# Swapping side chains on a minibinder for a peptidase M41 domain

The target is a peptidase M41 domain-containing protein from unclassified Chloroflexota.

Target sequence, possibly a single domain of the protein: MPAAFHEAAHAVVAVLLGLGARAELHDDAPGCGATEIDAPEGPAGTGRLLVALVAGSEGEGRLLGGPRRWRVSMEDARAIVRLTGGLSDETAHEIWKAKASAERIVREPRVWSAIEAVAADLQRTSRVEHDAVRRAVLDAGLEPSPEAWPG

Starting minibinder: LKAGSGSDSEDDEEFPEAMREYVKKKIAKIRAMPPEDKKEKKRQLNQLILFVEHFGPDDPEIDRELEDLAEELR

This is the structural model for those sequences.
């Protein structure tokens, strides 16, 4: 259950921000999953990717509740560090900004509805492709928009 | 780019090190600040504690270092 929401949050937020994404749950490793997000071009796309990377733990945290256990996963931390090229005061600031954005986005009722729909699909089929994620976003009444990116 | 949930193999043990190194360096920088800057030291420490809660690996040594520094600045 929590893994499905973790991956669904990654995928939905990525698609909402104009990135391609697909997600899966690992049949042979309960509680594990992965989301593959297409690499964007340019610095504005990098920031959107960072938001999507933080969104997994934000979605899982919203599902489980509790204010102090919303830690990024090890896999997400690896991806974040790889994307930022390391940790400094500057990149830590960008990560913190991305957390604020992801938290706000996953708490939007229509976004959460899309996350719930994708999580349900993941639990049923173990995998959702980009088009299925995009359909869930559109069915929730959302419009994928790079303009949600705070440039 | 691959994101995910759950634990993975031995390869993951080396990647959290960048987070640990950053946190340890920030602790040292805060300790090195002048004693008369106590208000700013507290502010930076509180920000670092929140950062560790969300992005740091679960590491009892770092937790102890943060608690020790918080007590020093009380």
């Amino acid at each position: 259950m929590p893994a499905a929401f973790h991956e669904a949050a990654h995928a939905v937020v990525a698609v909402l921000l104009g990135l391609g994404a697909r997600a899966e749950l690992h049949d042979d490793a309960p509680g594990c999953g992965a989301t593959e997000i297409d690499a964007p071009e340019g610095p504005a796309g990098t920031g959107r990717l960072l938001v999507a990377l933080v969104a997994g733990s934000e979605g899982e945290g919203r599902l489980l509740g509790g204010p102090r256990r919303w830690r990024v996963s090890m896999e997400d931390a690896r991806a974040i560090v790889r994307l930022t090229g390391g940790l400094s005061d500057e990149t830590a600031h960008e990560i913190w900004k991305a957390k604020a954005s992801a938290e706000r986005i996953v708490r939007e009722p229509r976004v959460w509805s899309a996350i719930e729909a994708v999580a349900a699909d993941l639990q049923r089929t173990s995998r959702v492709e980009h088009d299925a994620v995009r359909r869930a976003v559109l069915d929730a009444g959302l419009e994928p928009s790079p303009e949600a990116w705070p440039g | 780019l691959k994101a995910g949930s759950g634990s993975d193999s031995e390869d993951d043990e080396e990647f959290p090190e960048a987070m640990r190194e950053y946190v340890k360096k920030k602790i040292a920088k805060i300790r090195a600040m002048p004693p008369e800057d106590k208000k700013e030291k507290k502010r930076q420490l509180n920000q670092l504690i929140l950062f560790v809660e969300h992005f740091g690996p679960d590491d009892p040594e770092i937790d102890r270092e943060l608690e020790d520094l918080a007590e020093e600045l009380r």

All structures and binding effects here are model predictions, and none is an experimental finding.

## Mutant 1: F15Q

Binder Phe15, in the first helix, only grazes target Arg78 in the starting design. With glutamine there, the modelled interface is essentially unchanged. Gln15 rests against target Met74, while binder Gly56 loses its backbone hydrogen bond to target Arg71. The ring probably contributes little in this pose, and the starting design remains the running best.

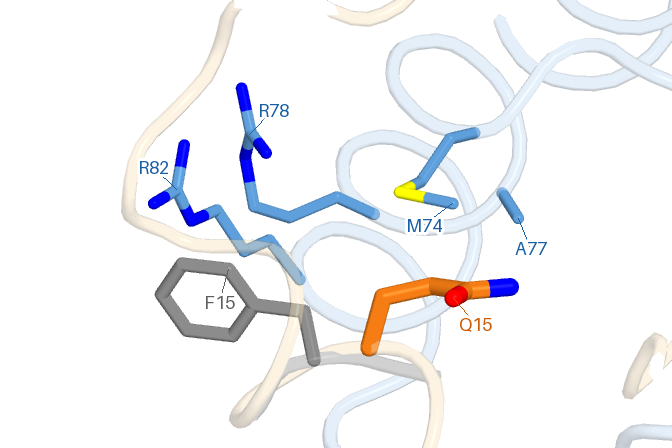
F15Q near target Met74, Ala77, Arg78 and Arg82, with the old side chain in gray, the new one in orange and target residues in blue. The close-ups each come from a single predicted structure, whose polar contacts are dashed; the description keeps to bonds found in a majority of the models.

## Mutant 2: S5D/F55Y

Binder Ser5, on the N-terminal strand, lies against target His6 and hydrogen bonds to target Glu7 and Gly33. Binder Phe55, in the second helix, contacts target Val72, Ile95, Trp96 and Lys99.

The modelled interface deteriorates sharply, and no reliable pose emerges. Aspartate would bring negative charge near target Glu7 and Glu60, and tyrosine would add a hydroxyl to a largely nonpolar site. Either could be responsible, and both are dropped.

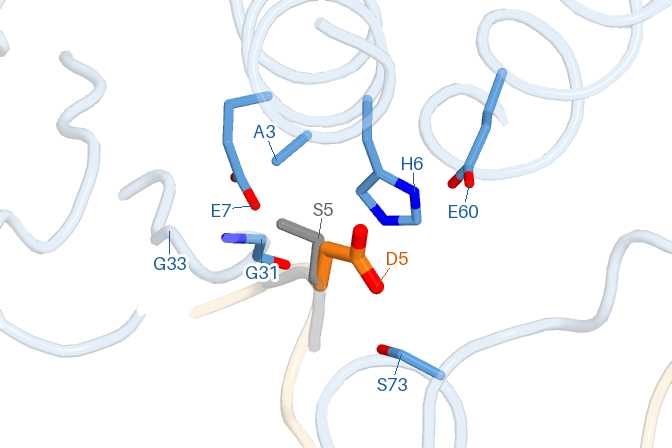
S5D with target His6, Glu7, Gly33 and Glu60.

## Mutant 3: S5Q

Binder Ser5, whose hydroxyl adds to its backbone bonds with target Glu7 and Gly33, now becomes glutamine. The prediction is neither a gain nor a loss.

Gln5 keeps the backbone bonds and reaches target Glu60 with a hydrogen bond. That may simply offset the loss of the serine's side-chain bonds and of the bond from binder Gly4 to target His6. The running best keeps serine.

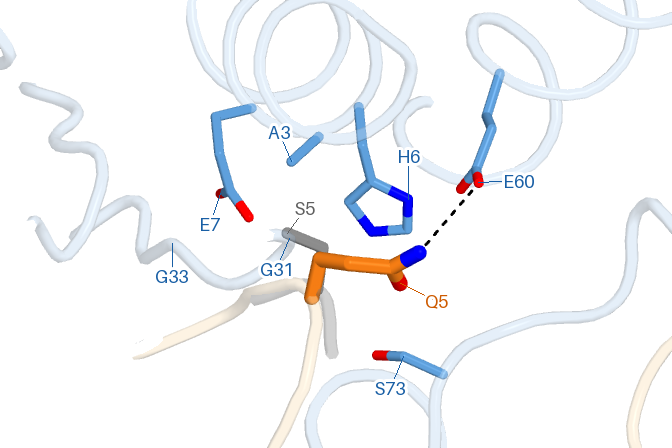
S5Q with target His6, Glu7, Gly33 and Glu60.

## Mutant 4: S5R

Arginine replaces the same binder serine, beside target His6, Glu7 and Gly33. The modelled interaction gets stronger, and S5R becomes the running best.

Arg5 preserves the backbone bonds, lies along target Ala3 and His6, hydrogen bonds to the backbone of target Gly31 and forms a salt bridge with target Glu60. Binder Asp12 also comes into contact with target Arg78. Since neutral glutamine reaches Glu60 without benefit, the likely advantage is a positive charge in this acidic spot, along with the extra packing.

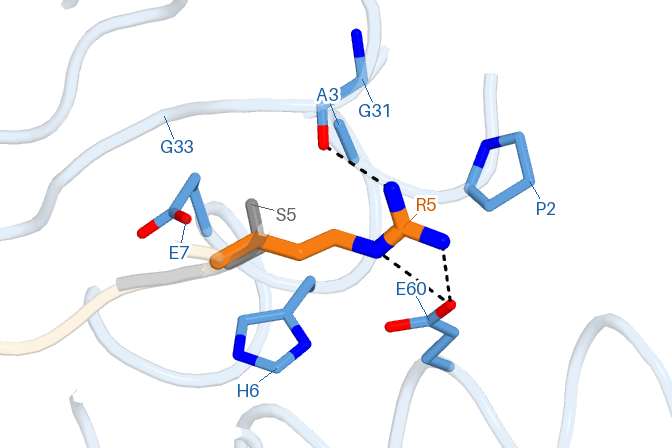
S5R with target Ala3, His6, Glu7, Gly31, Gly33 and Glu60.

## Mutant 5: F15V/F55M

In the new running best, binder Phe15 is more engaged, covering target Met74, Ala77, Arg78 and Val81. Binder Phe55 touches target Val72, Ile95 and Lys99. Swapping both is predicted to impair binding, so the pair is discarded.

Val15 no longer reaches Val81, while Met55 trades Lys99 for target Ala77 and Ile80. Binder Phe51 also loses target Ile95 and Trp96, and binder Lys29 loses its salt bridge to target Asp89. Thinner hydrophobic packing is a plausible cause, but the two swaps cannot be separated here.

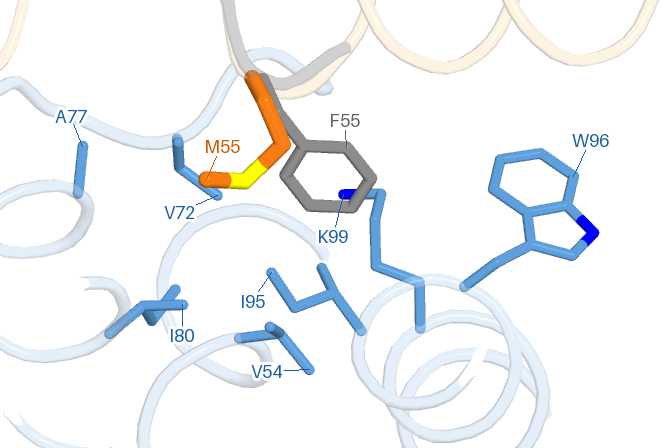
F55M with target Val72, Ala77, Ile80, Ile95 and Lys99.

## Mutant 6: R5I/D12E

Binder Arg5 forms a salt bridge with target Glu60, and binder Asp12, in the loop after the strand, forms one with target Arg78. This double swap gives a predicted loss and is not kept.

The pose shifts, neither new residue finds a lasting contact, and binder Leu1 loses its backbone pairing with target Ile37. Isoleucine cannot reproduce arginine's polar bonds, which may unseat the strand, although the longer acid at position 12 could also contribute.

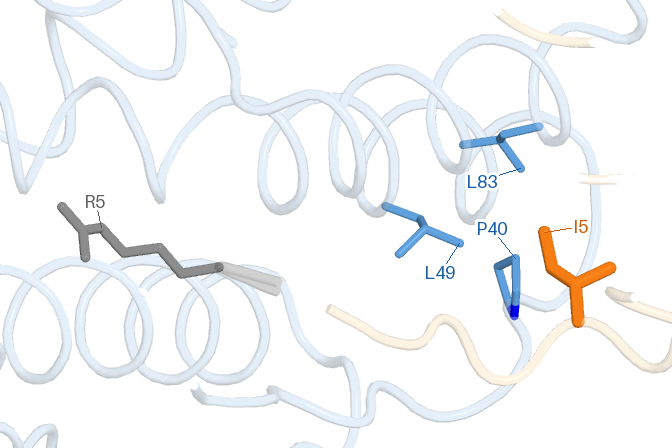
R5I, with the old binder laid onto the new pose, near target Pro40, Leu49 and Leu83.

## Mutant 7: H54A

Binder His54, in the second helix, sits against target Trp70, Trp96 and Lys99 and makes a backbone hydrogen bond with target Val72. Trimming it to alanine makes the modelled interaction much weaker, so histidine stays.

Ala54 touches only Lys99, and nearby binder Phe51 comes away from target Leu87, Ile95 and Trp96. The histidine ring probably both fills space beside the tryptophans and helps seat this end of the helix.

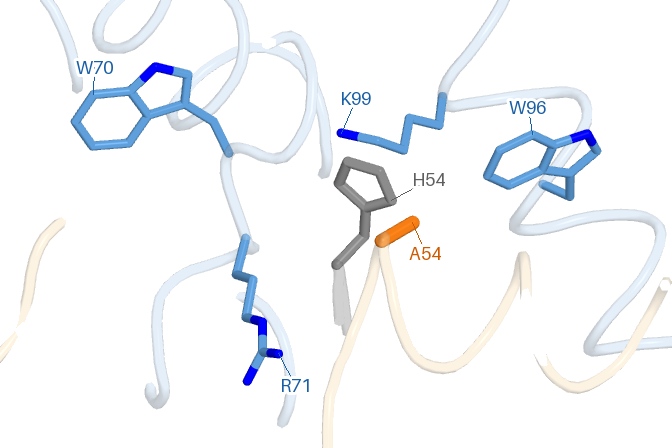
H54A with target Trp70, Arg71, Trp96 and Lys99.

## Mutant 8: L1V

Binder Leu1 pairs its backbone with target Ile37 and puts its side chain against target Leu49 and Leu53. Valine leaves the modelled interface about as good as before.

Val1 gives up Leu53 but retains Leu49 and the pairing, and adds a backbone hydrogen bond to target Glu36. Strand pairing seems to matter more here than side-chain reach. Leucine stays in the running best.

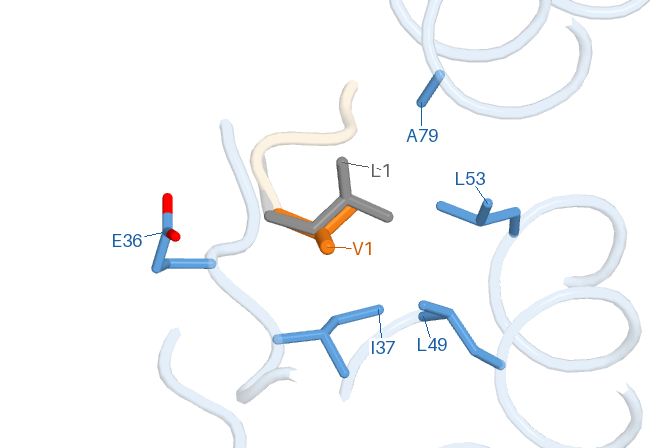
L1V with target Glu36, Ile37, Leu49 and Leu53.

## Mutant 9: R5E/F51M

Binder Arg5 pairs with target Glu60, while binder Phe51, in the second helix, covers target Leu87, Ala92, Ile95 and Trp96. The result is a large predicted loss, and neither swap is carried forward.

Glu5 keeps its backbone bonds but places a negative charge next to Glu60, and Met51 touches only Ala92. Both charge repulsion and lost packing are plausible, and this mutant cannot apportion the blame.

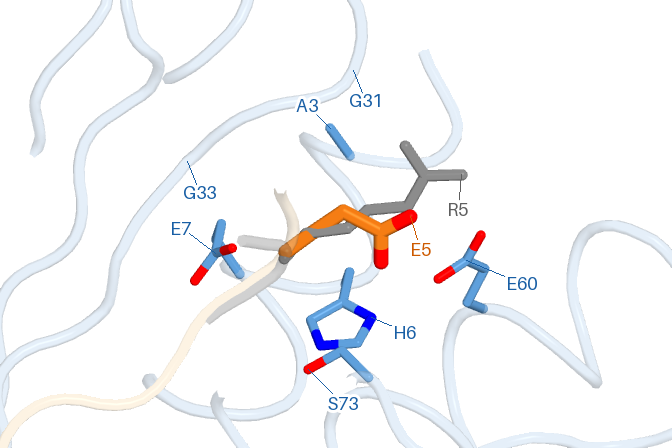
R5E with target His6, Glu7, Gly33 and Glu60.

## Mutant 10: M19L/Y22V

Both positions are in the binder's first helix. Met19 touches target Leu87, and Tyr22 spreads across target Leu87, Ser88, Asp89 and Ala92, hydrogen bonding to Asp89.

The swaps are predicted to impair binding severely, leaving no dependable pose, and are dropped. Valine has neither tyrosine's broad ring nor its hydroxyl, and it suits helices less well. That makes Y22V the natural suspect, though M19L is not cleared.

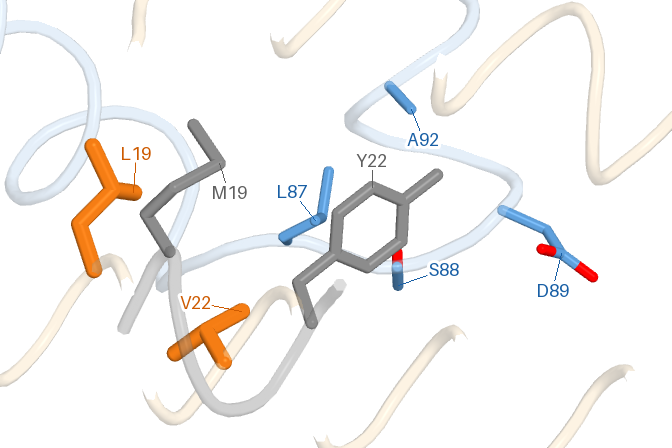
M19L/Y22V with target Leu87, Ser88, Asp89 and Ala92.

## Mutant 11: E53I/F55Y

In the binder's second helix, Glu53 makes a backbone hydrogen bond to target Arg71, and Phe55 contacts target Val72, Ile95 and Lys99. The modelled interface deteriorates badly, with no trustworthy placement of the binder, so the running best stands.

Both mutants containing Tyr55 have now lost their pose, which suggests that a hydroxyl is unwelcome in this pocket. Each has a second swap, however, and this one removes an acid near target Arg69 and Arg71.

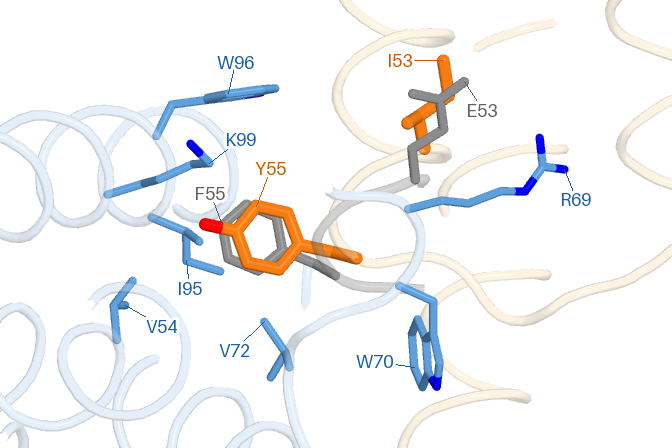
E53I/F55Y with target Arg69, Val72, Ile95 and Lys99.

## Mutant 12: L50R/F55M

Binder Leu50, in the second helix, leans on target Trp96, and binder Phe55 on target Val72, Ile95 and Lys99. With these swaps the modelled interface improves, and both join S5R in the running best.

Arg50 only brushes Trp96. Met55 retains Val72 and Ile95 and extends to target Ala77 and Ile80, while binder His54 gains side-chain contact with Val72. Flexible methionine may fit the pocket better than a rigid ring. Still, it makes the same contacts in mutant 5, a predicted loss, so the outcome depends on the accompanying swap and neither gets sole credit.

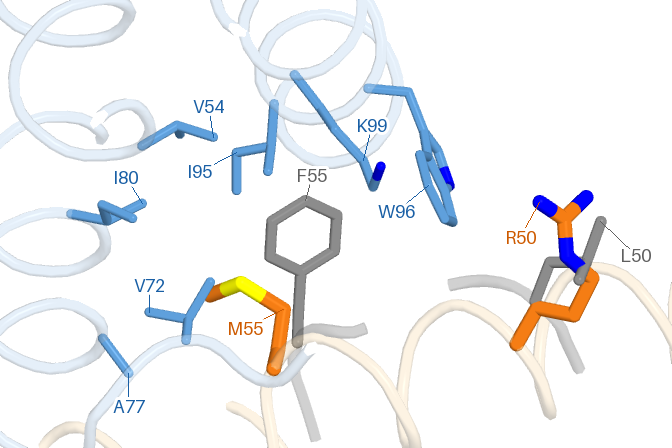
L50R/F55M with target Val72, Ala77, Ile80, Ile95 and Trp96.

## Mutant 13: M19V/H54A

Binder Met19 contacts target Leu87, and binder His54 now contacts target Val72, Trp96 and Lys99. Shortening both brings a steep predicted loss, and they stay as they were.

Val19 still touches Leu87. Ala54 keeps the backbone bond to Val72 but rests only on Lys99, and binder Phe51 again loses target Ile95 and Trp96. This echoes H54A alone, so the missing histidine could be explanation enough.

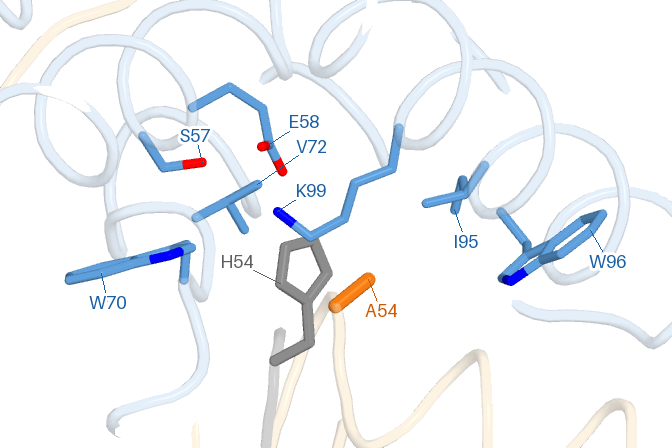
H54A with target Trp70, Val72, Ile95, Trp96 and Lys99.

## Mutant 14: L1I

In the running best, binder Leu1 touches target Leu49, Leu53 and Ala79, with backbone bonds to target Glu36 and Ile37. Isoleucine makes no real difference to predicted binding and is not adopted.

Ile1 retains just Leu49 and the pairing with Ile37. As with valine, the more distant side-chain contacts appear dispensable.

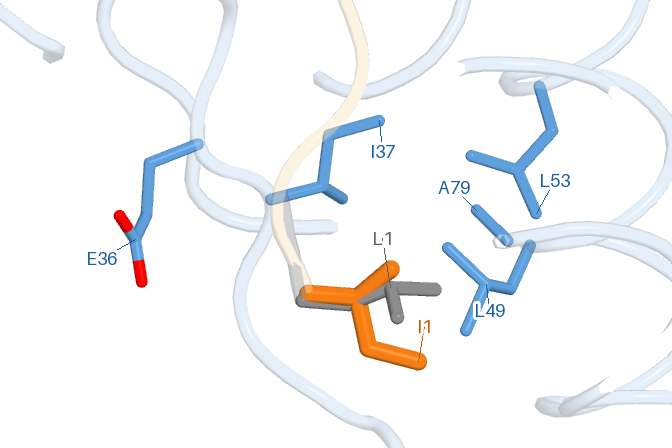
L1I with target Ile37, Leu49, Leu53 and Ala79.

## Mutant 15: F51M

Binder Phe51, which spans target Leu87, Ala92, Ile95 and Trp96, is now swapped on its own. The modelled interaction gets far weaker, so phenylalanine stays.

Met51 reaches only Ala92 and Trp96, and binder Tyr22, His54 and Met55 all lose some packing. The broad ring apparently supports the surrounding interface in a way that a slim chain cannot. This swap might also account for much of the loss in mutant 9.

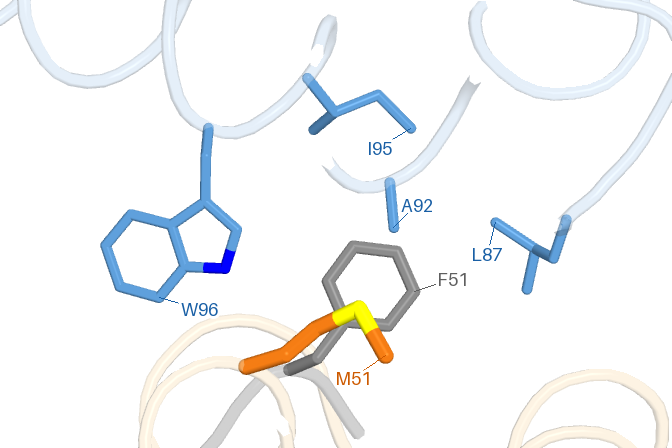
F51M with target Leu87, Ala92, Ile95 and Trp96.

## Mutant 16: K2R

Binder Lys2, on the strand, lies against target Ala34. With arginine, the modelled interaction holds at about the same strength.

Arg2 keeps Ala34, touches target Glu36 and hydrogen bonds to target His26, while binder Ser9 gains a backbone bond to target Arg78. The contacts do not explain why these additions bring no gain. Lysine is retained.

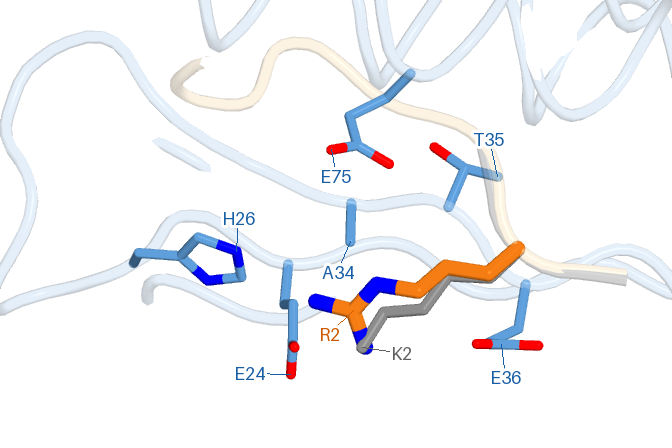
K2R with target His26, Ala34 and Glu36.

## Mutant 17: Q44K

Binder Gln44, in the second helix, has no persistent contact with the target. Predicted binding stays level when it becomes lysine.

Lys44 finds no partner either, presumably because it is too far away, and binder His54 loses its packing against target Val72 without evident cost. The running best is unchanged.

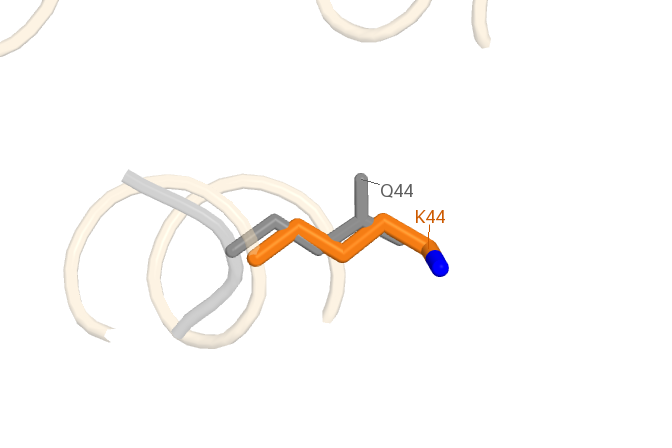
Q44K, with no target residue close enough to be drawn.

## The best design and what the target wants

The overall best is mutant 12, carrying S5R/L50R/F55M. It shows a large predicted gain over the start, and its interface is modelled with confidence.

Final sequence: LKAGRGSDSEDDEEFPEAMREYVKKKIAKIRAMPPEDKKEKKRQLNQLIRFVEHMGPDDPEIDRELEDLAEELR

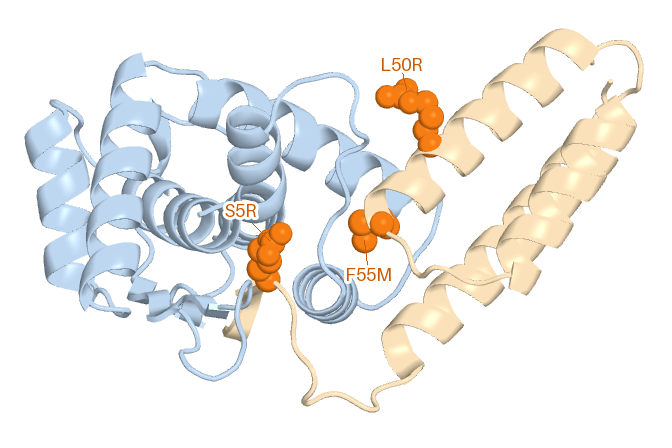
The final complex, with the target in pale blue, the binder in pale orange and the side chains that differ from the start as orange spheres.

The predictions favor a binder strand paired with the target from Gly33 to Ile37, with a long, positive side chain at binder position 5 reaching target Glu60. Neutral glutamine offers no gain there, and acids or isoleucine look unpromising, although they are tried only alongside other swaps. Binder position 1 tolerates leucine, valine or isoleucine, and position 2 either lysine or arginine.

In the second helix, the clearest predicted needs are the rings of binder Phe51 and His54, which meet the target around Trp96. Avoid methionine at 51 and alanine at 54. At position 55, the models favor methionine in the pocket of target Val72, Ala77, Ile80 and Ile95 when it comes with Arg50, and they cast doubt on tyrosine.

In the first helix, the evidence comes largely from paired swaps. It favors keeping binder Tyr22 against target Leu87 and Asp89 and, once Arg5 is present, a large hydrophobic residue at position 15 reaching target Val81.